Researcher: The target is the DnaB-like helicase N-terminal domain-containing protein from Caballeronia.

Target sequence: MKFEDDIRTRAEQRVLACLLRKNIALCHCSWLMPHYFSHDQHGMIFAAIRSLIAQGRVADMETVFWYLDETYPRFHVSGDYLAFLAEDLDVTVVHCGYYAAKLLVPGERP

Starting minibinder sequence: MSREEAKRFVEAKRDEFVENYERFYSLDMLVSLALEIYIEEYGDFPDEDEAEEFLEAAREELRRIIAEHRASQ

Predicted complex (target, then binder):
Amino acid sequence: MKFEDDIRTRAEQRVLACLLRKNIALCHCSWLMPHYFSHDQHGMIFAAIRSLIAQGRVADMETVFWYLDETYPRFHVSGDYLAFLAEDLDVTVVHCGYYAAKLLVPGERP
Amino acid sequence: MSREEAKRFVEAKRDEFVENYERFYSLDMLVSLALEIYIEEYGDFPDEDEAEEFLEAAREELRRIIAEHRASQ
């Protein structure tokens, strides 16, 4: 597991953490797209979460792992990293929008 | 924070939010942005209930601002 120091990477991790713990957090960041994430792995995890929720399924570290393993086996998603996101980061659902807003490029904000 | 204070905060930044609406067309994104701007300027809320009240009030005010903007198009 690698933990980036920069603000954007940490915000990406915290958005995913919120979503993996409480799928309802998507209401705070429904406007995000996979390509807004600076790391391909984060974008793929986000896309998996959105897909599962759209299917009426629970998105958590286990369902996301198997969804990605089945659907996109070339990315070799890390179960340990998903567990880190889901269980180890200190986040709350109400802050998901705050974290998500940091994924906007500085020149794209007023 | 009171609902009225949250609405005044959002209204003071009306032009910013209208500009972002025209780029992204998403009320949810504007609410996310309002939360980010507020926390960066004033720090986090004392608890989740106050943060949720801010989000609700900000959404109400943003919805009004966008409606007025669209009516003026």

Modeller: Every structure and binding effect here is a computational prediction, with no experimental measurement behind it.

Researcher: What does Met29→Gln, in the binder's second helix, do as a first step?

Modeller: It is predicted to weaken binding. Met29 rests against the target's Trp31, and with glutamine the complex cannot be modelled reliably. A polar amide is probably a poorer partner for that aromatic ring.

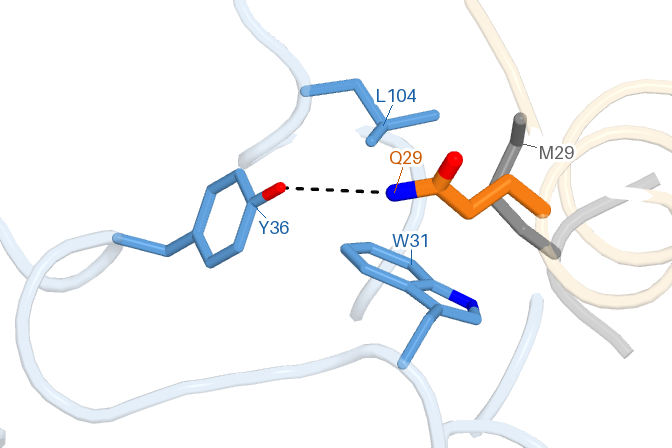
Met29→Gln beside target Trp31, Tyr36 and Leu104, with the old side chain gray, the new one orange and target residues blue. Throughout, dashed lines are the polar contacts of just the one model drawn; the text goes by what most predictions agree on, which may be fewer bonds.

Researcher: And Glu48→Thr, in the third helix?

Modeller: That scores below the starting design, which remains the incumbent. Glu48 lies against the target's Val94, while the threonine variant has no dependable placement. The shorter, branched side chain may not reach the valine, and it also suits a helix less well.

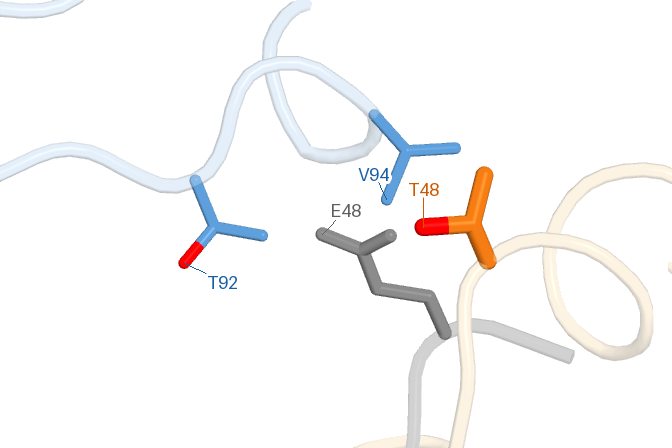
Glu48→Thr with target Thr92 and Val94.

Researcher: Back at binder position 29, how does Met29→Lys fare?

Modeller: The calculation disfavors it and leaves the binding geometry uncertain. Lysine is long and flexible like methionine, but ends in a charge. Together with glutamine, it suggests that the target's Trp31 prefers a nonpolar neighbor.

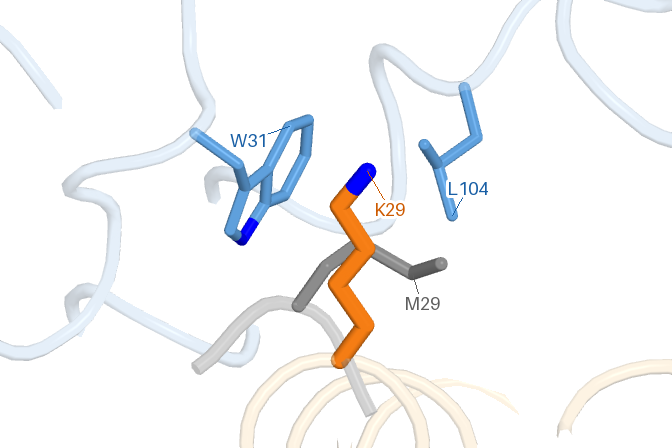
Met29→Lys with target Trp31 and Leu104.

Researcher: What about reversing a charge in the first helix, with Arg23→Glu?

Modeller: It is expected to hurt. Arg23 touches the target's Glu108, so the mutation could bring two negative charges together. That is an inference, since no trustworthy arrangement emerges for the variant.

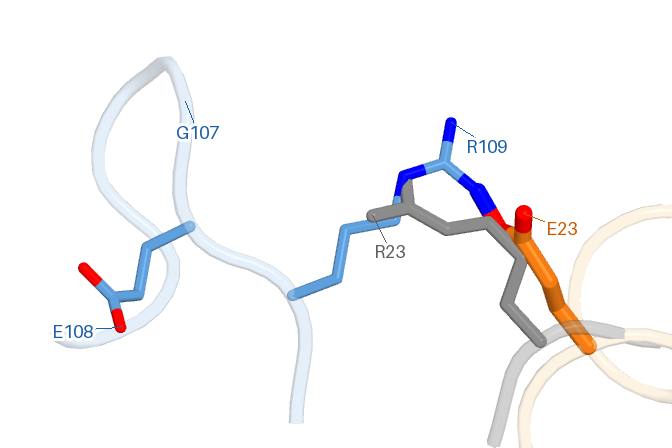
Arg23→Glu with target Gly107, Glu108 and Arg109.

Researcher: How does Glu40→Asp, in the second helix, compare?

Modeller: It scores above the start and becomes the incumbent. Aspartate keeps glutamate's hydrogen bond to the target's Tyr98 and salt bridge to Lys102, but no longer packs against the tyrosine. Elsewhere, binder Met29 gains contact with target Leu104, and binder Glu36 now presses against Lys102. The shorter acid may let the helix settle more snugly.

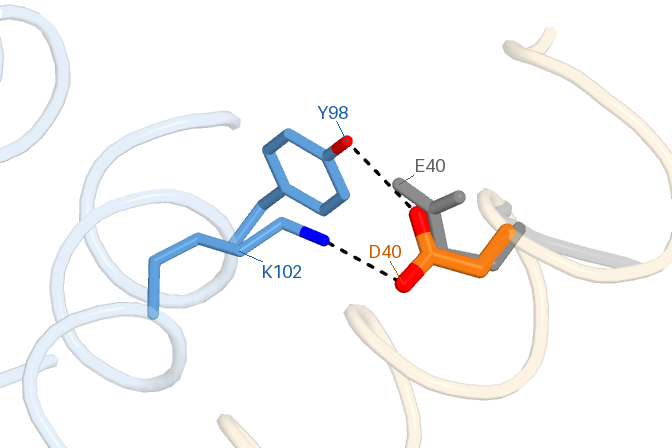
Glu40→Asp with target Tyr98 and Lys102.

Researcher: With Asp40 carried forward, what comes of Asp44→Asn, in the loop after that helix?

Modeller: Predicted binding weakens sharply. Asp44 touches the target's His95 and hydrogen-bonds to it, whereas the asparagine variant cannot be placed with confidence. The two side chains are nearly the same size, which points to the lost charge or altered hydrogen bonding.

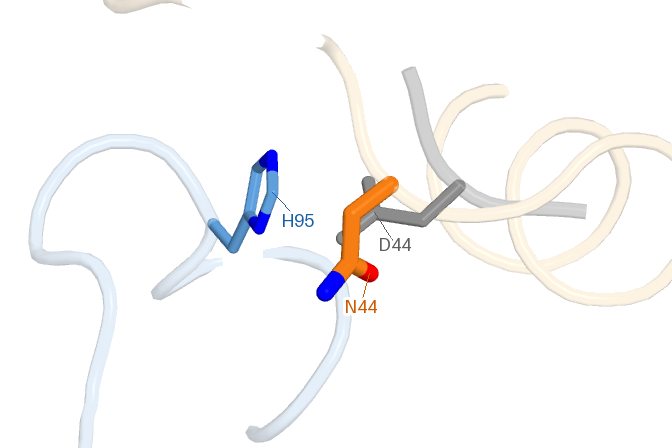
Asp44→Asn with target His95.

Researcher: What happens with Glu36→Asp, in the second helix?

Modeller: It is strongly disfavored. Glu36 stretches across the target's Tyr98, Ala101 and Lys102, forming a salt bridge with the lysine. The variant gives no reliable structure to inspect, but aspartate keeps the charge and is a carbon shorter, so lost reach is the likely cause.

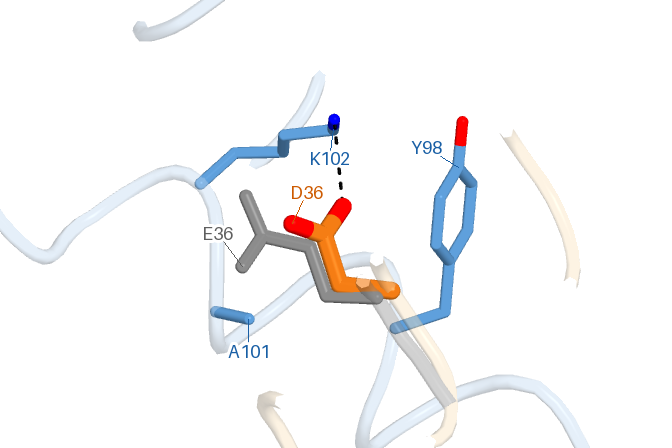
Glu36→Asp with target Tyr98, Ala101 and Lys102.

Researcher: And Ser32→Phe, one helical turn earlier?

Modeller: That falls far below the incumbent. Ser32 nestles against the target's Trp31 and Gly97 and hydrogen-bonds to the backbone of His28. Phenylalanine cannot make that bond and is probably too large for the space, which would explain why no convincing complex emerges.

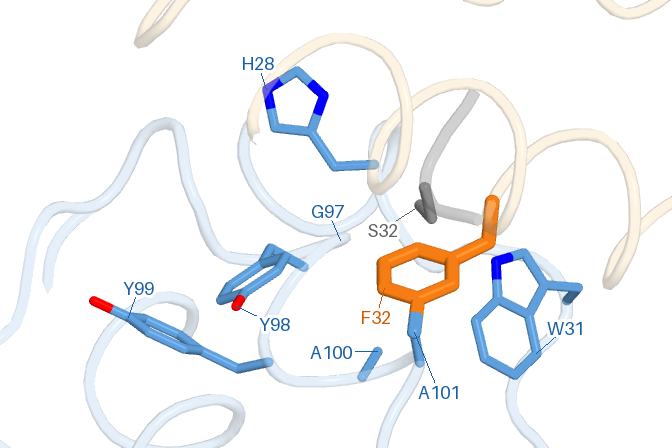
Ser32→Phe with target residues including His28, Trp31, Gly97 and Tyr98.

Researcher: Further along the same helix, what does Ile39→His do?

Modeller: It is expected to hurt badly. Ile39 offers a hydrophobic surface to the target's Tyr98, and with histidine the binder's position is unresolved. A flat, polar ring seems a poor substitute for the branched hydrocarbon.

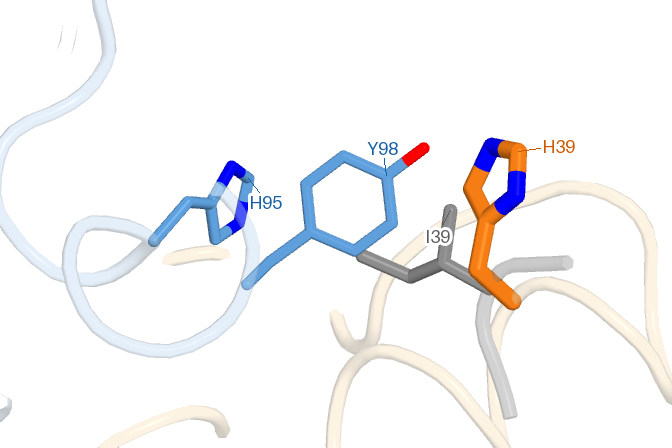
Ile39→His with target His95 and Tyr98.

Researcher: How about Glu52→Trp, in the third helix?

Modeller: It scores about level with the incumbent and is not kept. Glu52 only grazes the target's Val94, while tryptophan lies against His28, Val93 and Val94. Meanwhile, binder Phe24 loses contact with target Pro110. The changes may offset each other, so a wider local contact need not improve the design.

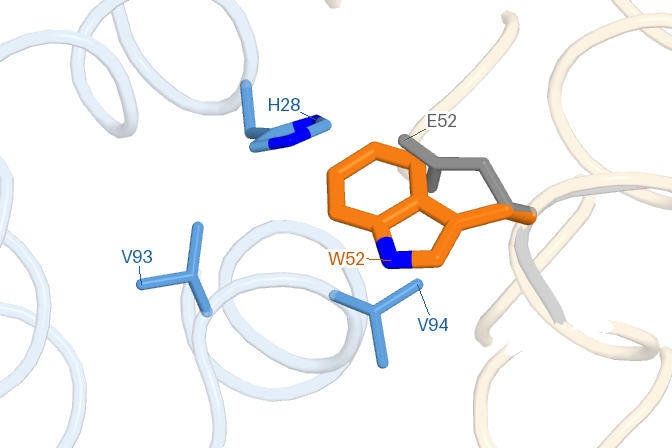
Glu52→Trp with target His28, Val93 and Val94.

Researcher: Returning to the first helix, what is the prediction for Arg23→Asp?

Modeller: The calculation disfavors it. In this incumbent, Arg23 touches the target's Arg109 despite their like charges, but aspartate finds no lasting partner. Binder Leu33 gains contact with target Leu104, while binder Phe24 and Glu36 lose their packing against Pro110 and Lys102, respectively. Both acids score lower at position 23, perhaps because they lack arginine's reach and are repelled by the target's Glu108.

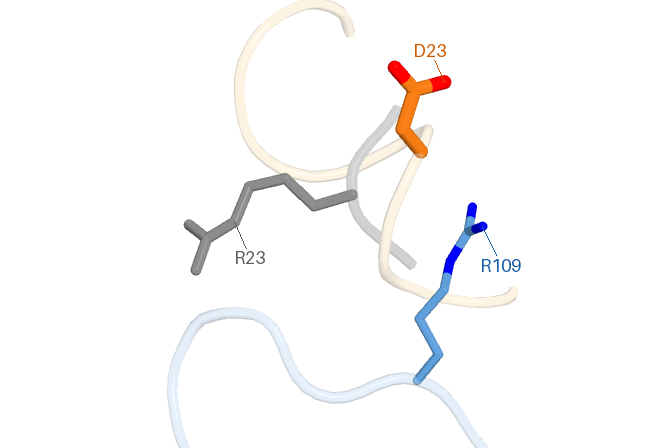
Arg23→Asp with target Arg109, the old binder laid onto the new pose.

Researcher: And Phe24→Gly, in the adjoining loop?

Modeller: It is predicted to strengthen binding greatly, and it joins Asp40 in the incumbent. Phe24 contacts the target's Leu104, Arg109 and Pro110, whereas glycine merely brushes Pro110. Binder Met29 also loses Leu104. However, binder Arg23 now lies against target Gly107 and Glu108 and hydrogen-bonds to the Gly107 backbone. Removing the ring, or freeing the backbone, may let the two loops fit together better.

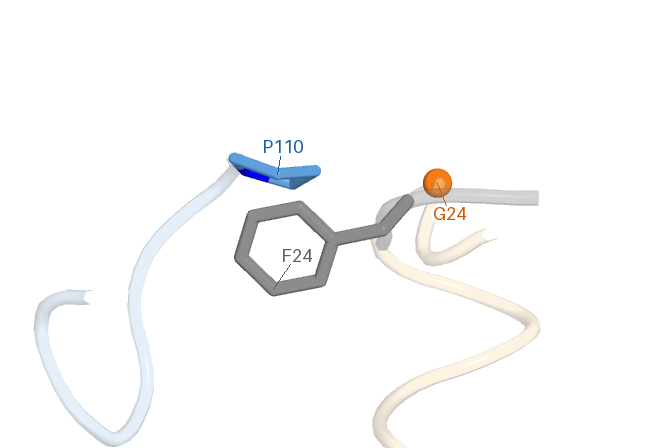
Phe24→Gly with target Pro110, the old binder laid onto the new pose.

Researcher: On that background, how does Ile39→Trp do in the second helix?

Modeller: It scores far lower. Isoleucine still sits against the target's Tyr98 in the incumbent, and the tryptophan variant has no clear binding mode. Since histidine is also strongly disfavored, this spot appears to need an aliphatic shape that neither ring supplies.

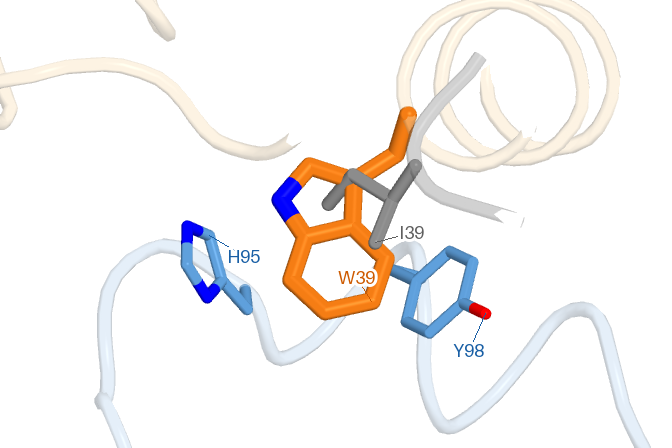
Ile39→Trp with target His95 and Tyr98.

Researcher: What does Ser32→Phe do now that the binder has Gly24?

Modeller: Again it is heavily disfavored, and again the placement is uncertain. Serine here hydrogen-bonds to both the target's Trp31 and the His28 backbone, close against Gly97. The altered loop apparently makes no extra room for a ring.

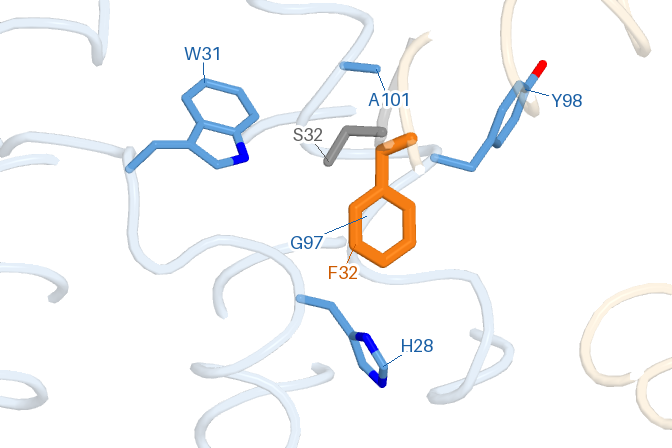
Ser32→Phe with target His28, Trp31, Gly97, Tyr98 and Ala101.

Researcher: What about Asp28→Val, near the start of the second helix?

Modeller: A large loss in binding is predicted. Asp28 hydrogen-bonds to the target's Ser30 and touches Trp31. The variant's own geometry is unreliable, but valine has no side-chain oxygen to accept that bond, which plausibly accounts for the loss.

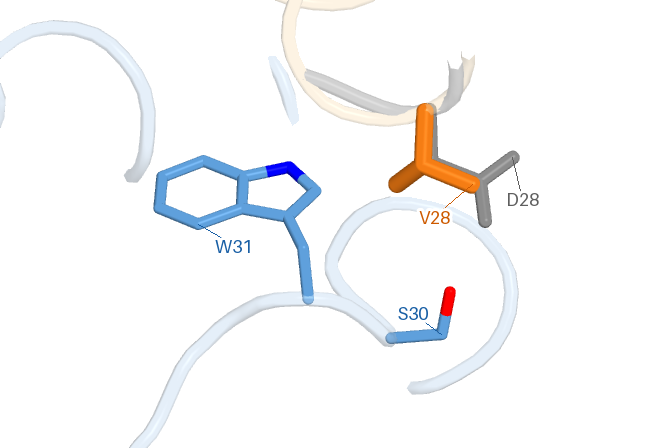
Asp28→Val with target Ser30 and Trp31, the variant laid onto the earlier design's pose.

Researcher: And Glu36→Lys, in the same helix?

Modeller: It is expected to help, and it enters the incumbent. Lysine keeps the packing against the target's Tyr98, Ala101 and Lys102, without the salt bridge. Binder Leu35 gains contact with target His95, and binder Phe45 with His95 and Tyr98. In exchange, binder Asp40 loses its bonds to Tyr98 and Lys102, and Asp44 its hydrogen bond to His95. Set beside Glu36→Asp, this suggests that length matters more than negative charge here.

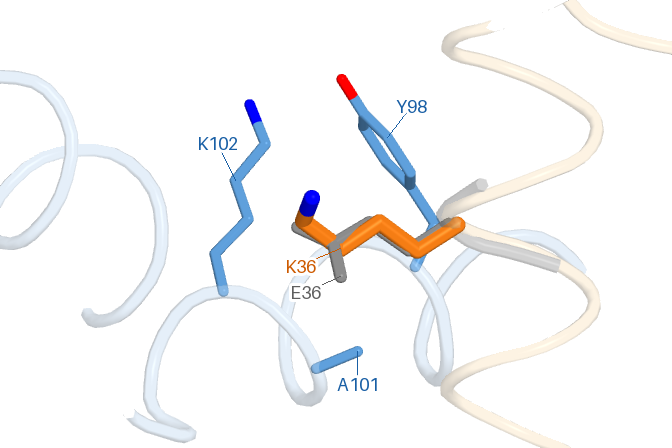
Glu36→Lys with target Tyr98, Ala101 and Lys102.

Researcher: With Lys36 in place, what does the loop mutation Gly24→Met do?

Modeller: It scores far below the incumbent. Methionine, like glycine, only skims the target's Pro110, so its own contacts don't explain the drop. Elsewhere, binder Arg23, Tyr25 and Leu35 lose contact with target Glu108, Leu104 and His95, respectively, although binder Asp44 regains His95 and Glu48 reaches target Thr92. As with phenylalanine, a bulky side chain may hold the loop in a less suitable shape.

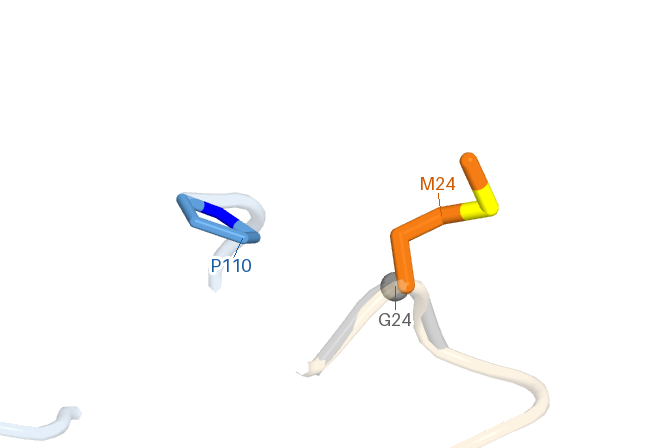
Gly24→Met with target Pro110.

Researcher: Which design ranks highest overall?

Modeller: The one carrying Phe24→Gly, Glu36→Lys and Glu40→Asp. It scores far above the start, and its interface is predicted with confidence.

Its sequence is: MSREEAKRFVEAKRDEFVENYERGYSLDMLVSLALKIYIDEYGDFPDEDEAEEFLEAAREELRRIIAEHRASQ

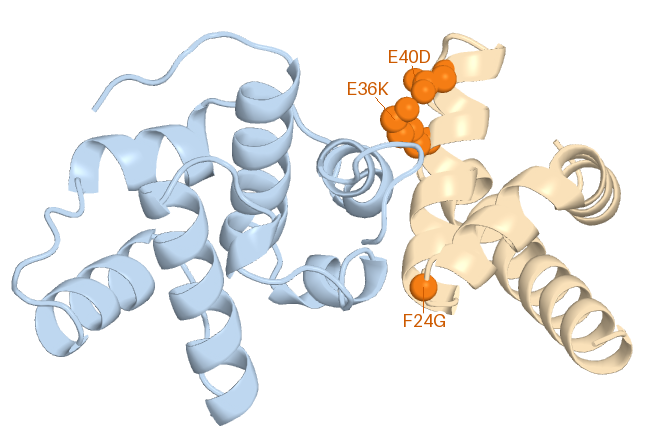
The whole final complex, with the target pale blue, the binder pale orange and the side chains that differ from the start as orange spheres.

Researcher: What does this target want from a binder?

Modeller: The predictions favor a second helix that spans the target's Trp31 and Tyr98. Around Trp31, the binder does best with a hydrogen-bonding Asp28, a nonpolar Met29 and a small, polar Ser32. Against Tyr98, it does best with a long side chain at 36, preferably lysine, and an aliphatic Ile39. Binder Leu35 and Phe45 add packing against the target's His95 and Tyr98, while binder Glu48, Ala51 and Glu52 cover its Val94.

By the target's C-terminal loop, the calculation prefers arginine at binder position 23 and glycine at 24. It also prefers aspartate at 40 and 44, though both comparisons precede Lys36, which is accompanied by the loss of their polar contacts.

The binder changes to avoid, on these predictions, are acids at 23, bulk at 24 or 32, valine at 28, polar or charged ends at 29, shortening at 36, rings at 39, asparagine at 44 and threonine at 48.